Editing a minibinder against a DUF952 protein

An arginine, long and positively charged, sits between an aspartate and a phenylalanine on a helix of our target, a DUF952 domain-containing protein from Ophiocordyceps australis. Its side chain can pair with acids, donate hydrogen bonds or lie against nonpolar groups.

Target sequence: MAQINNVKFAFKIVSDPPPEPLPEIYPKSELDQSDGFVHLSTAIQVPLTADRFFAAHQTLWVLKLDFEKMADLVKWENDFPHLYSDFGAQHIVAVHKVERAHDHSWDETMHSAPWLE

Starting binder, 94 residues: SEEEREIRALVEALIEAVIRRLRREFPRYAVEEDPEIREAFEEERELLRRQLRGRGREVREQILRIDFQFIMQAIEEIIRRRLRERDGGGGRRQ

A model of the two together, with the target as the first chain:
């Protein structure tokens, strides 16, 4: 994988409220279980992914993950970070609940968010 | 405007690149005749025009690379599903 080693955070978009407290092993989505890895996003990918796969949702949670704690288990496939491991509370730096107006895209709502770096 | 012309050129270049890749990967599939694929390309055009507006060149290049993978995956799934349905239906006489 030829990705730059300066990545500090990766992101997981979920459409259901995260469990409270955050679990040691975060439940995988059906897609993640089927593919055999966790689909993650870079900061620039988050709004784009949200608009393509979460257009029907008006509330999302974006889990900000400590990439340094998982980098050895991430494979960069077609510029998308795929995590070949579980993740959970120890990796989650922040949880950002995001709500969009029905006439706004996810990109319009979040691409300028200061936490999306 | 110049920005709008540049964006349209980038979008069409991406669509053409996707079609070339699909022809290579699925040489006997009539990609351009599938109405579901045509609709997917129209949706991609609209989304990209919004996403590229007001962005600098470096960001646009990253968006285009990401969207190439998104649209490739979506269309490959359409083609694989149709091929499975054809083979399953054509191979069964019950």
């Amino acid at each position: 994988m030829a990705q730059i080693n300066n990545v500090k955070f990766a992101f997981k978009i979920v459409s259901d409220p995260p469990p409270e407290p955050l679990p040691e092993i975060y439940p995988k989505s059906e897609l993640d279980q089927s593919d055999g890895f966790v689909h993650l996003s870079t900061a620039i990918q988050v709004p784009l992914t949200a608009d393509r796969f979460f257009a029907a949702h008006q509330t999302l949670w974006v889990l900000k993950l400590d990439f340094e704690k998982m980098a050895d288990l991430v494979k960069w496939e077609n510029d998308f970070p795929h995590l070949y491991s579980d993740f959970g509370a120890q990796h989650i730096v922040a949880v950002h609940k995001v709500e969009r107006a029905h006439d706004h895209s996810w990109d319009e709502t979040m691409h300028s968010a200061p936490w999306l770096e | 405007s110049e920005e709008e012309r540049e964006i349209r050129a980038l979008v069409e270049a991406l669509i053409e690149a996707v079609i070339r890749r699909l022809r290579r990967e699925f040489p006997r599939y009539a990609v351009e005749e599938d109405p579901e694929i045509r609709e997917a390309f129209e949706e991609e055009r609209e989304l990209l025009r919004r996403q590229l507006r007001g962005r600098g060149r470096e960001v646009r290049e990253q968006i285009l690379r990401i969207d190439f993978q998104f649209i490739m995956q979506a269309i490959e799934e359409i083609i694989r599903r149709r091929l499975r349905e054809r083979d399953g239906g054509g191979g069964r006489r019950q």

Every structure here is computed, and every change in binding reflects a model's assessment of the predicted interface, with nothing measured. Each trial edits the baseline, the best binder so far.

Problem 1. The starting binder has no reliable placement on the target, so its residues have no known partners. What does L47->Y, in its second helix, do?

Solution. Predicted binding is weaker. The larger, aromatic side chain leaves the placement uncertain, so contacts cannot explain the loss. The edit is dropped.

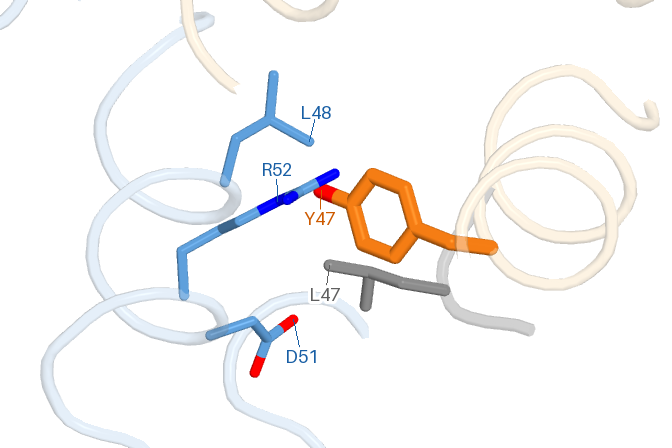
Binder edit L47->Y near target L48, D51 and R52, with the old side chain gray, the new one orange and target residues blue. The close-ups each come from a single predicted structure, whose polar contacts are dashed; the description keeps to bonds found in a majority of the models.

Problem 2. Binder D67 and F70, in the third helix, also lack known partners. How does D67->Q + F70->K fare?

Solution. The pair weakens predicted binding and is discarded. It removes an acid and swaps a ring for a positive charge, but the binder remains unplaced and neither edit can be singled out.

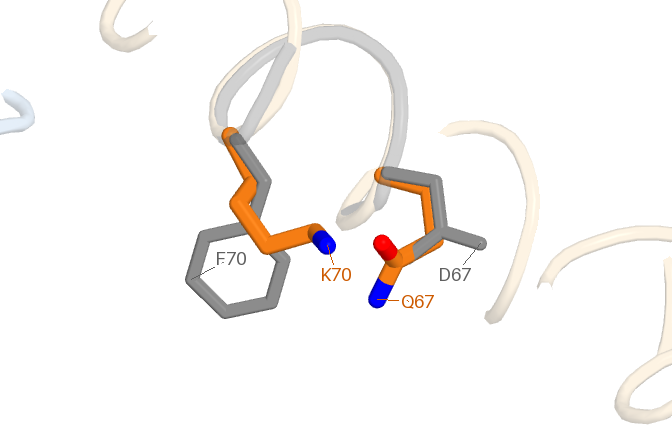
D67->Q + F70->K, with the binders superimposed and no target residue near enough to draw.

Problem 3. R65->K + Q69->N shortens two third-helix side chains with no established contacts. What follows?

Solution. Predicted binding is about the same. Charge and polarity are preserved, the model still cannot position the binder, and the baseline stands.

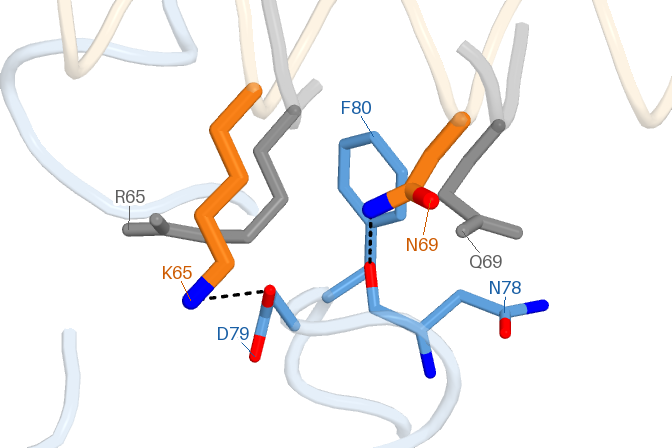
R65->K + Q69->N beside target N78, D79 and F80.

Problem 4. What happens when binder F70, still without a defined partner, becomes an acid through F70->E?

Solution. Predicted binding weakens, and the edit is dropped. No dependable arrangement emerges to show why, though neither charge tried here has helped.

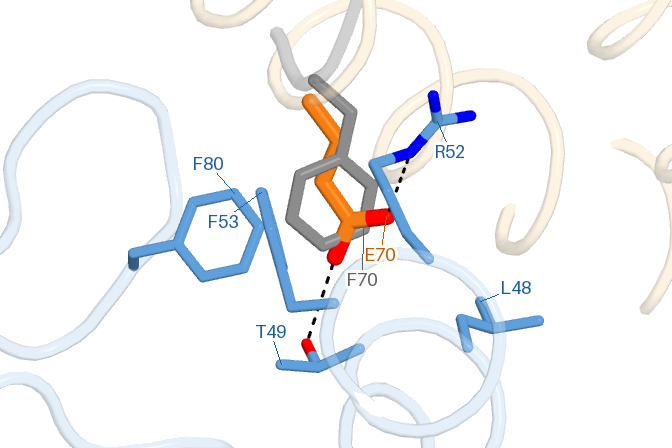
F70->E with target L48, T49, R52, F53 and F80.

Problem 5. R65->K + F70->H revisits two third-helix residues whose contacts are unknown. What is the result?

Solution. Predicted binding is far stronger, and the binder takes a definite position. Its K65 forms a salt bridge with target D79 and rests against D79 and F80. Its H70 lies against target R52 and F53 and hydrogen-bonds to R52, including the backbone. Histidine keeps a flat ring while adding polar atoms, which plausibly suits this mixed surface. R65->K did little in trial 3, hinting that H70 matters, but neither edit is tested alone. Both enter the baseline.

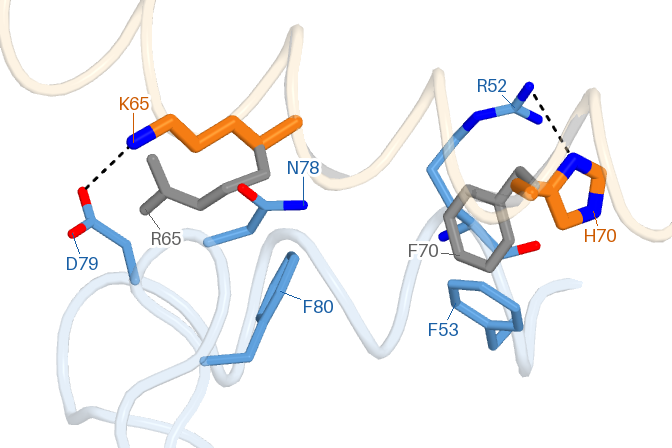
R65->K + F70->H, binders superimposed, with target R52, F53, N78, D79 and F80.

Problem 6. Binder K65 pairs with target D79, and both K65 and Q69 touch target F80. What does K65->R + Q69->S do?

Solution. Predicted binding becomes far weaker, and the placement turns uncertain. Serine may be too short to reach the ring, or arginine may fit less well than lysine despite its matching charge. Neither is kept.

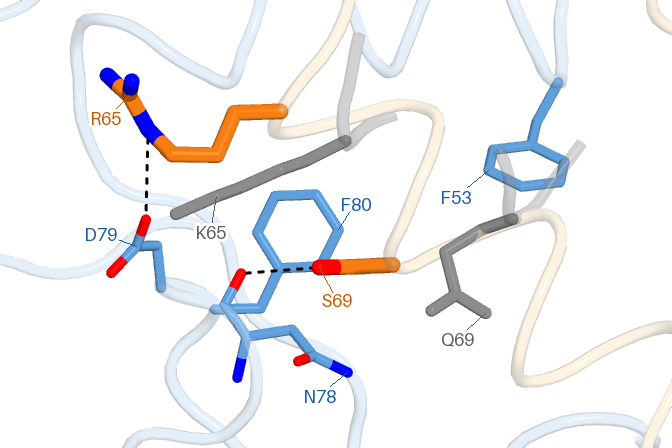
K65->R + Q69->S near target F53, N78, D79 and F80.

Problem 7. In the third helix, binder I66 nestles among target Q45, L48, T49, R52, F53 and F80, while H70 hydrogen-bonds to R52. How does I66->M + H70->F compare?

Solution. It is far weaker in predicted binding, with no trustworthy pose, and is rejected. Phenylalanine cannot make histidine's hydrogen bonds, and flexible methionine may fill the space less snugly than branched isoleucine. Either could be responsible.

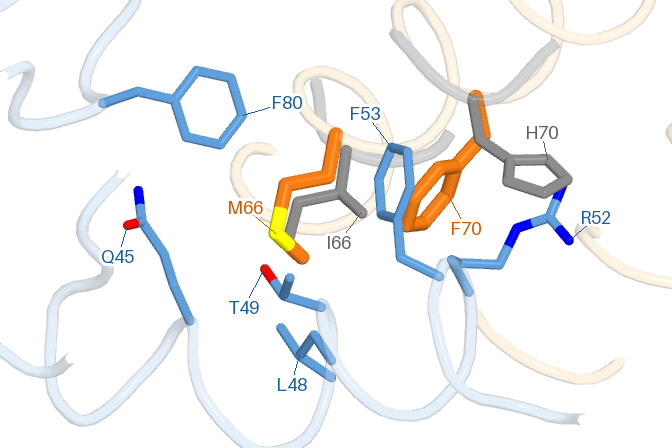
I66->M + H70->F, superimposed on the baseline, with target Q45, L48, T49, R52, F53 and F80.

Problem 8. Binder L47, in the second helix, leans on target R52, and I63, in the third, on target L48. What comes of L47->Q + I63->V?

Solution. Predicted binding is essentially unchanged. Q47 still meets R52 and V63 still meets L48, suggesting that these contacts tolerate a polar and a smaller side chain, respectively. The baseline stays.

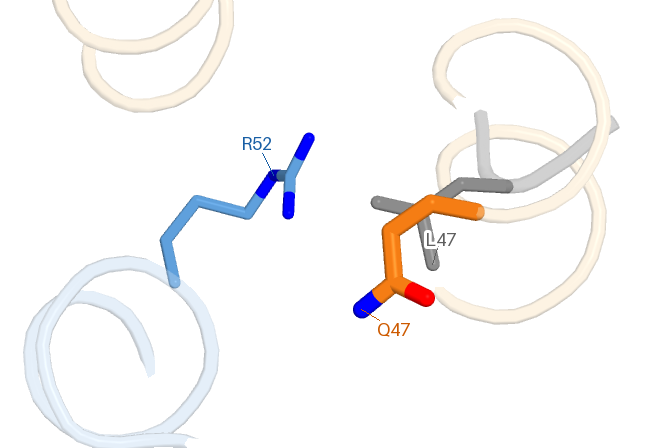
L47->Q beside target R52.

Problem 9. Binder Q62, in the third helix, hydrogen-bonds to target Q45 and D79. What is the effect of Q62->L?

Solution. Predicted binding is far weaker, and the model no longer settles on a pose. Leucine is similar in size but has no polar tip, so this arrangement probably depends on the amide's hydrogen bonds. Q62 stays.

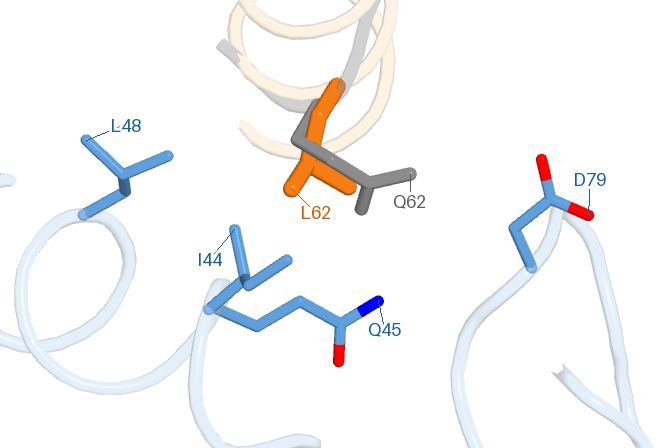
Q62->L among target I44, Q45, L48 and D79.

Problem 10. Target R52 forms a salt bridge with binder E44, in the second helix, and hydrogen bonds with binder H70. What does E44->Q + H70->Q bring?

Solution. The result is far weaker predicted binding and an unresolved placement. Losing both the negative charge and the ring may loosen the hold on R52, though their shares are unknown. Both edits are dropped.

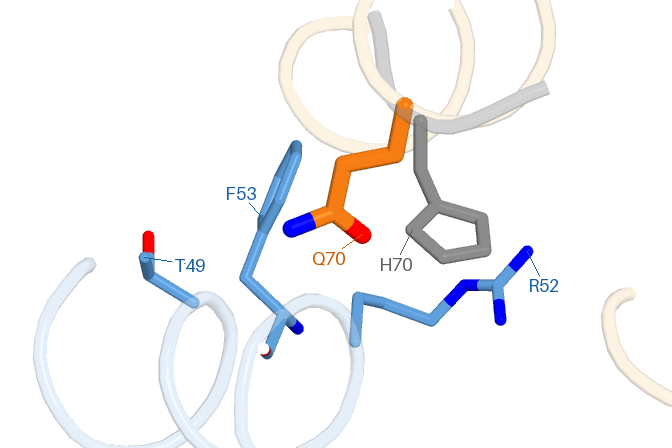
H70->Q, superimposed on the baseline, with target T49, R52 and F53.

Problem 11. In the third helix, binder D67 makes a salt bridge with target R52, and Q73 grazes target L31 and F53. How does D67->T + Q73->K fare?

Solution. Predicted binding is far weaker, so the pair is discarded. K73 gains a salt bridge with target D35, but T67 only brushes R52. Binder H70 also loses a hydrogen bond to R52, and I66 loses contact with target F53. The new charge pair apparently cannot offset these disturbances.

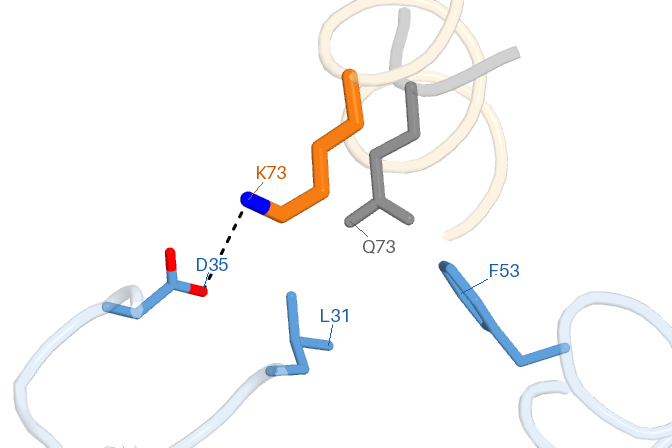
Q73->K with target L31, D35 and F53.

Problem 12. Binder V59, in the third helix, just reaches target L48, while K65 pairs with target D79. What follows from V59->S + K65->Q?

Solution. Far weaker predicted binding follows, and the pose becomes unreliable. Neutral glutamine cannot keep the salt bridge, a plausible cause, although serine could also destabilize the helix. Neither edit survives.

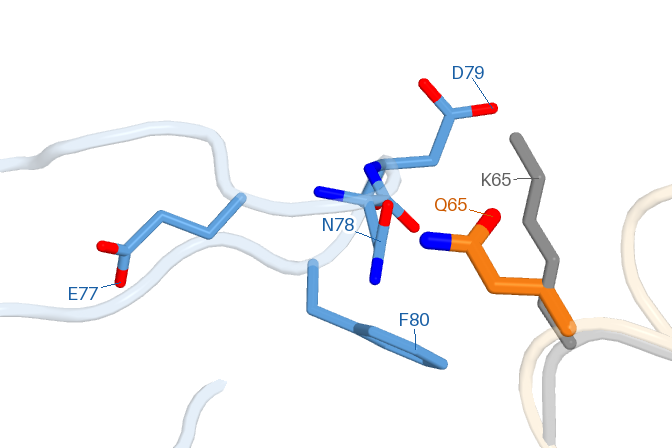
K65->Q, superimposed on the baseline, with target E77, N78, D79 and F80.

Problem 13. Binder D67 lies against target R52 and pairs with its charge. What does D67->G, which removes the side chain, do?

Solution. Predicted binding is stronger, and G67 joins the baseline. Glycine scarcely contacts R52, but binder Q51 now hydrogen-bonds to that arginine, and binder E58 and Q62 settle against target I44. Binder I66 loses target F53. Removing the aspartate may let the helices seat better. Its salt bridge is evidently dispensable, so that loss alone is unlikely to explain trial 11.

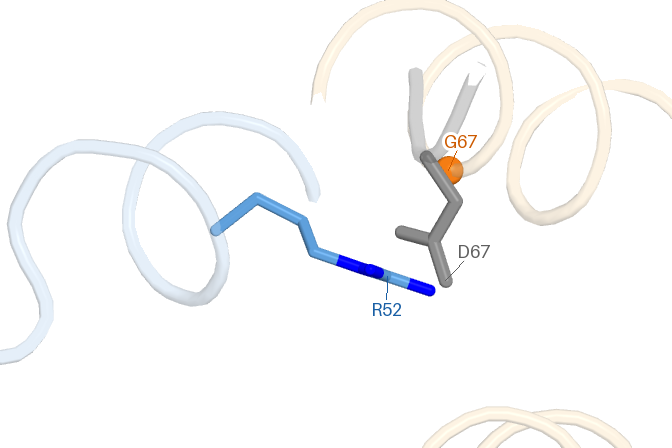
D67->G beside target R52.

Problem 14. Binder L48, in the second helix, skims target R52, and binder I63 rests on target L48. What happens with L48->V + I63->F?

Solution. The variant is far weaker in predicted binding, cannot be placed with confidence, and is dropped. Position 63 accepted valine earlier, so a bulky ring may crowd the interface. Valine at binder position 48 could also disturb the helix.

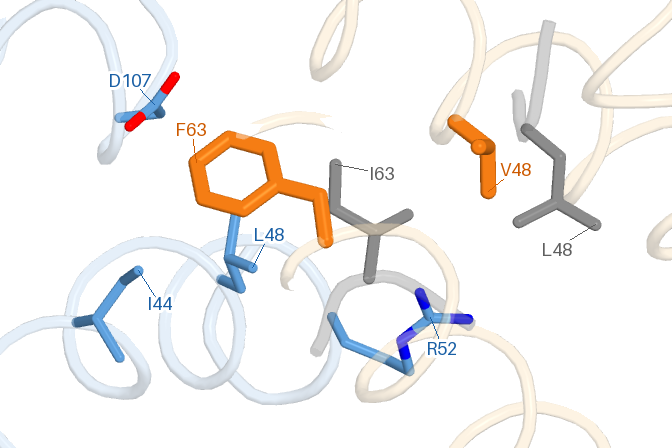
Binder edits L48->V + I63->F with target I44, L48, R52 and D107.

Problem 15. Binder Q69 now rests on target F53. How does Q69->F compare?

Solution. Predicted binding is far weaker, with no clear pose. Aromatic rings can stack favorably, but this rigid one may not fit where a flexible amide does. Q69 is retained.

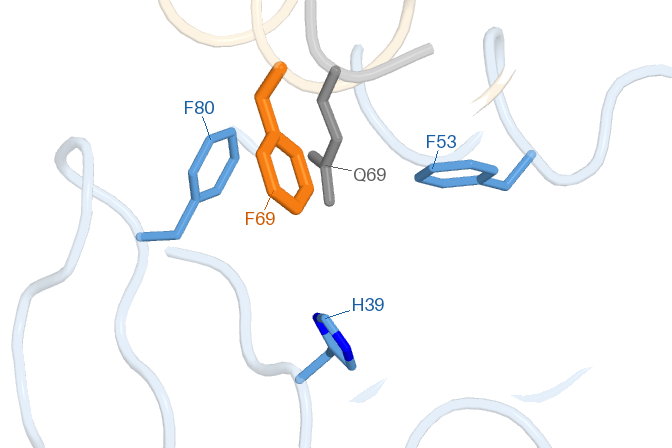
Q69->F near target H39, F53 and F80.

Problem 16. Binder Q73 makes glancing contact with target F53. What does Q73->K do alone?

Solution. It weakens predicted binding and is dropped. The lysine finds no lasting partner, and the bridge to target D35 does not recur. This edit may therefore have contributed to the loss in trial 11, although the baseline differed.

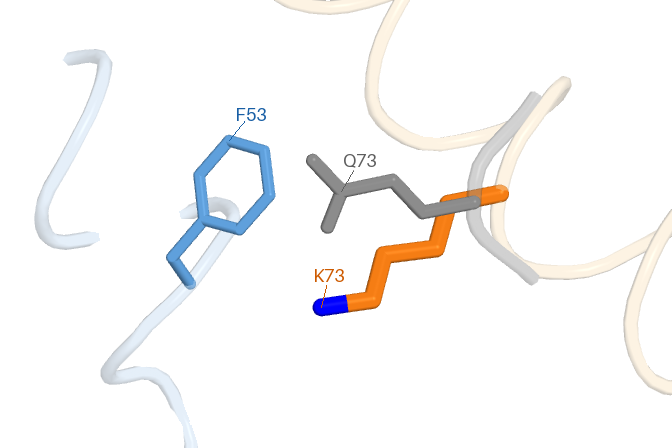
Q73->K beside target F53.

Problem 17. Binder G67 hardly reaches target R52, while H70 hydrogen-bonds to it and lies against target F53. What comes of G67->L + H70->L?

Solution. Predicted binding is stronger, and both edits are kept. The binder shifts, setting L67 against target L48, and L70 against target L48, T49, R52 and F80. Binder E44 gains packing on R52, L47 meets target D51, and R50 hydrogen-bonds to the backbone of target D103. Binder E58 leaves target I44, and Q62 gives up its hydrogen bonds. Nonpolar burial seems to outweigh the lost polar contacts, and leucine also favors a helix more than glycine does. Neither edit can be credited separately.

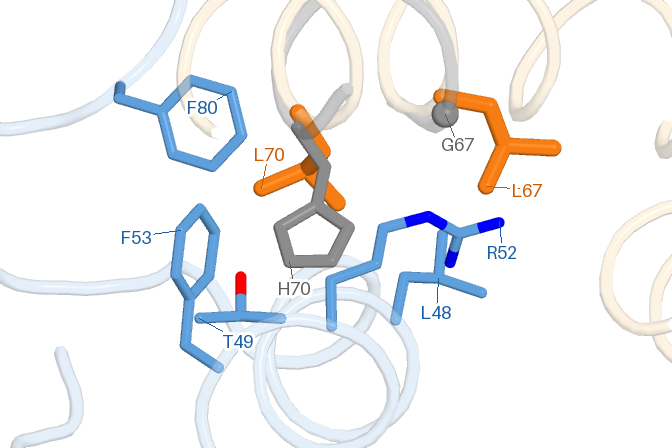
G67->L + H70->L, binders superimposed, with target L48, T49, R52, F53 and F80.

This last baseline is the best design overall. It differs from the start by R65->K + D67->L + F70->L, and has a confidently modelled interface and far stronger predicted binding.

Final binder: SEEEREIRALVEALIEAVIRRLRREFPRYAVEEDPEIREAFEEERELLRRQLRGRGREVREQILKILFQLIMQAIEEIIRRRLRERDGGGGRRQ

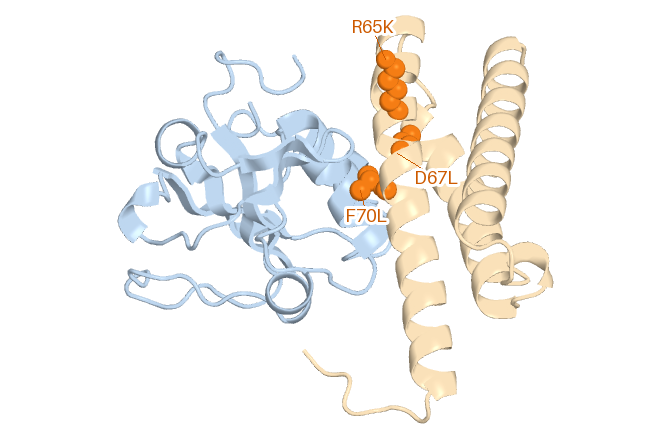
The final complex, with the target pale blue, the binder pale orange and side chains that differ from the start as orange spheres.

The predictions favor aliphatic side chains on the binder's third helix, covering the target surface around I44 and L48. Binder I63, I66, L67 and L70 do this, with Q62 against target I44, Q69 against N78 and F80, and Q73 and A74 against F53. Position 70 does well as histidine in one pose and as leucine, alongside L67, in another. Lysine at 65 accompanies every improvement, though its bridge to target D79 is absent from the final interface.

Around target R52, the predictions favor an acid at binder position 44, a packing side chain at 47 and a hydrogen-bonding amide at 51. Binder R50 and R55 add positive charges that pair with target E108 and D107, though neither is tested by an edit.

The predictions disfavor leucine at binder position 62, phenylalanine at 69 and lysine at 73, each tested alone on an earlier pose. Charged residues at 70 and a ring at 63 also look unpromising, on less direct evidence. At 67 they favor giving up the aspartate, even though it can form a salt bridge with target R52.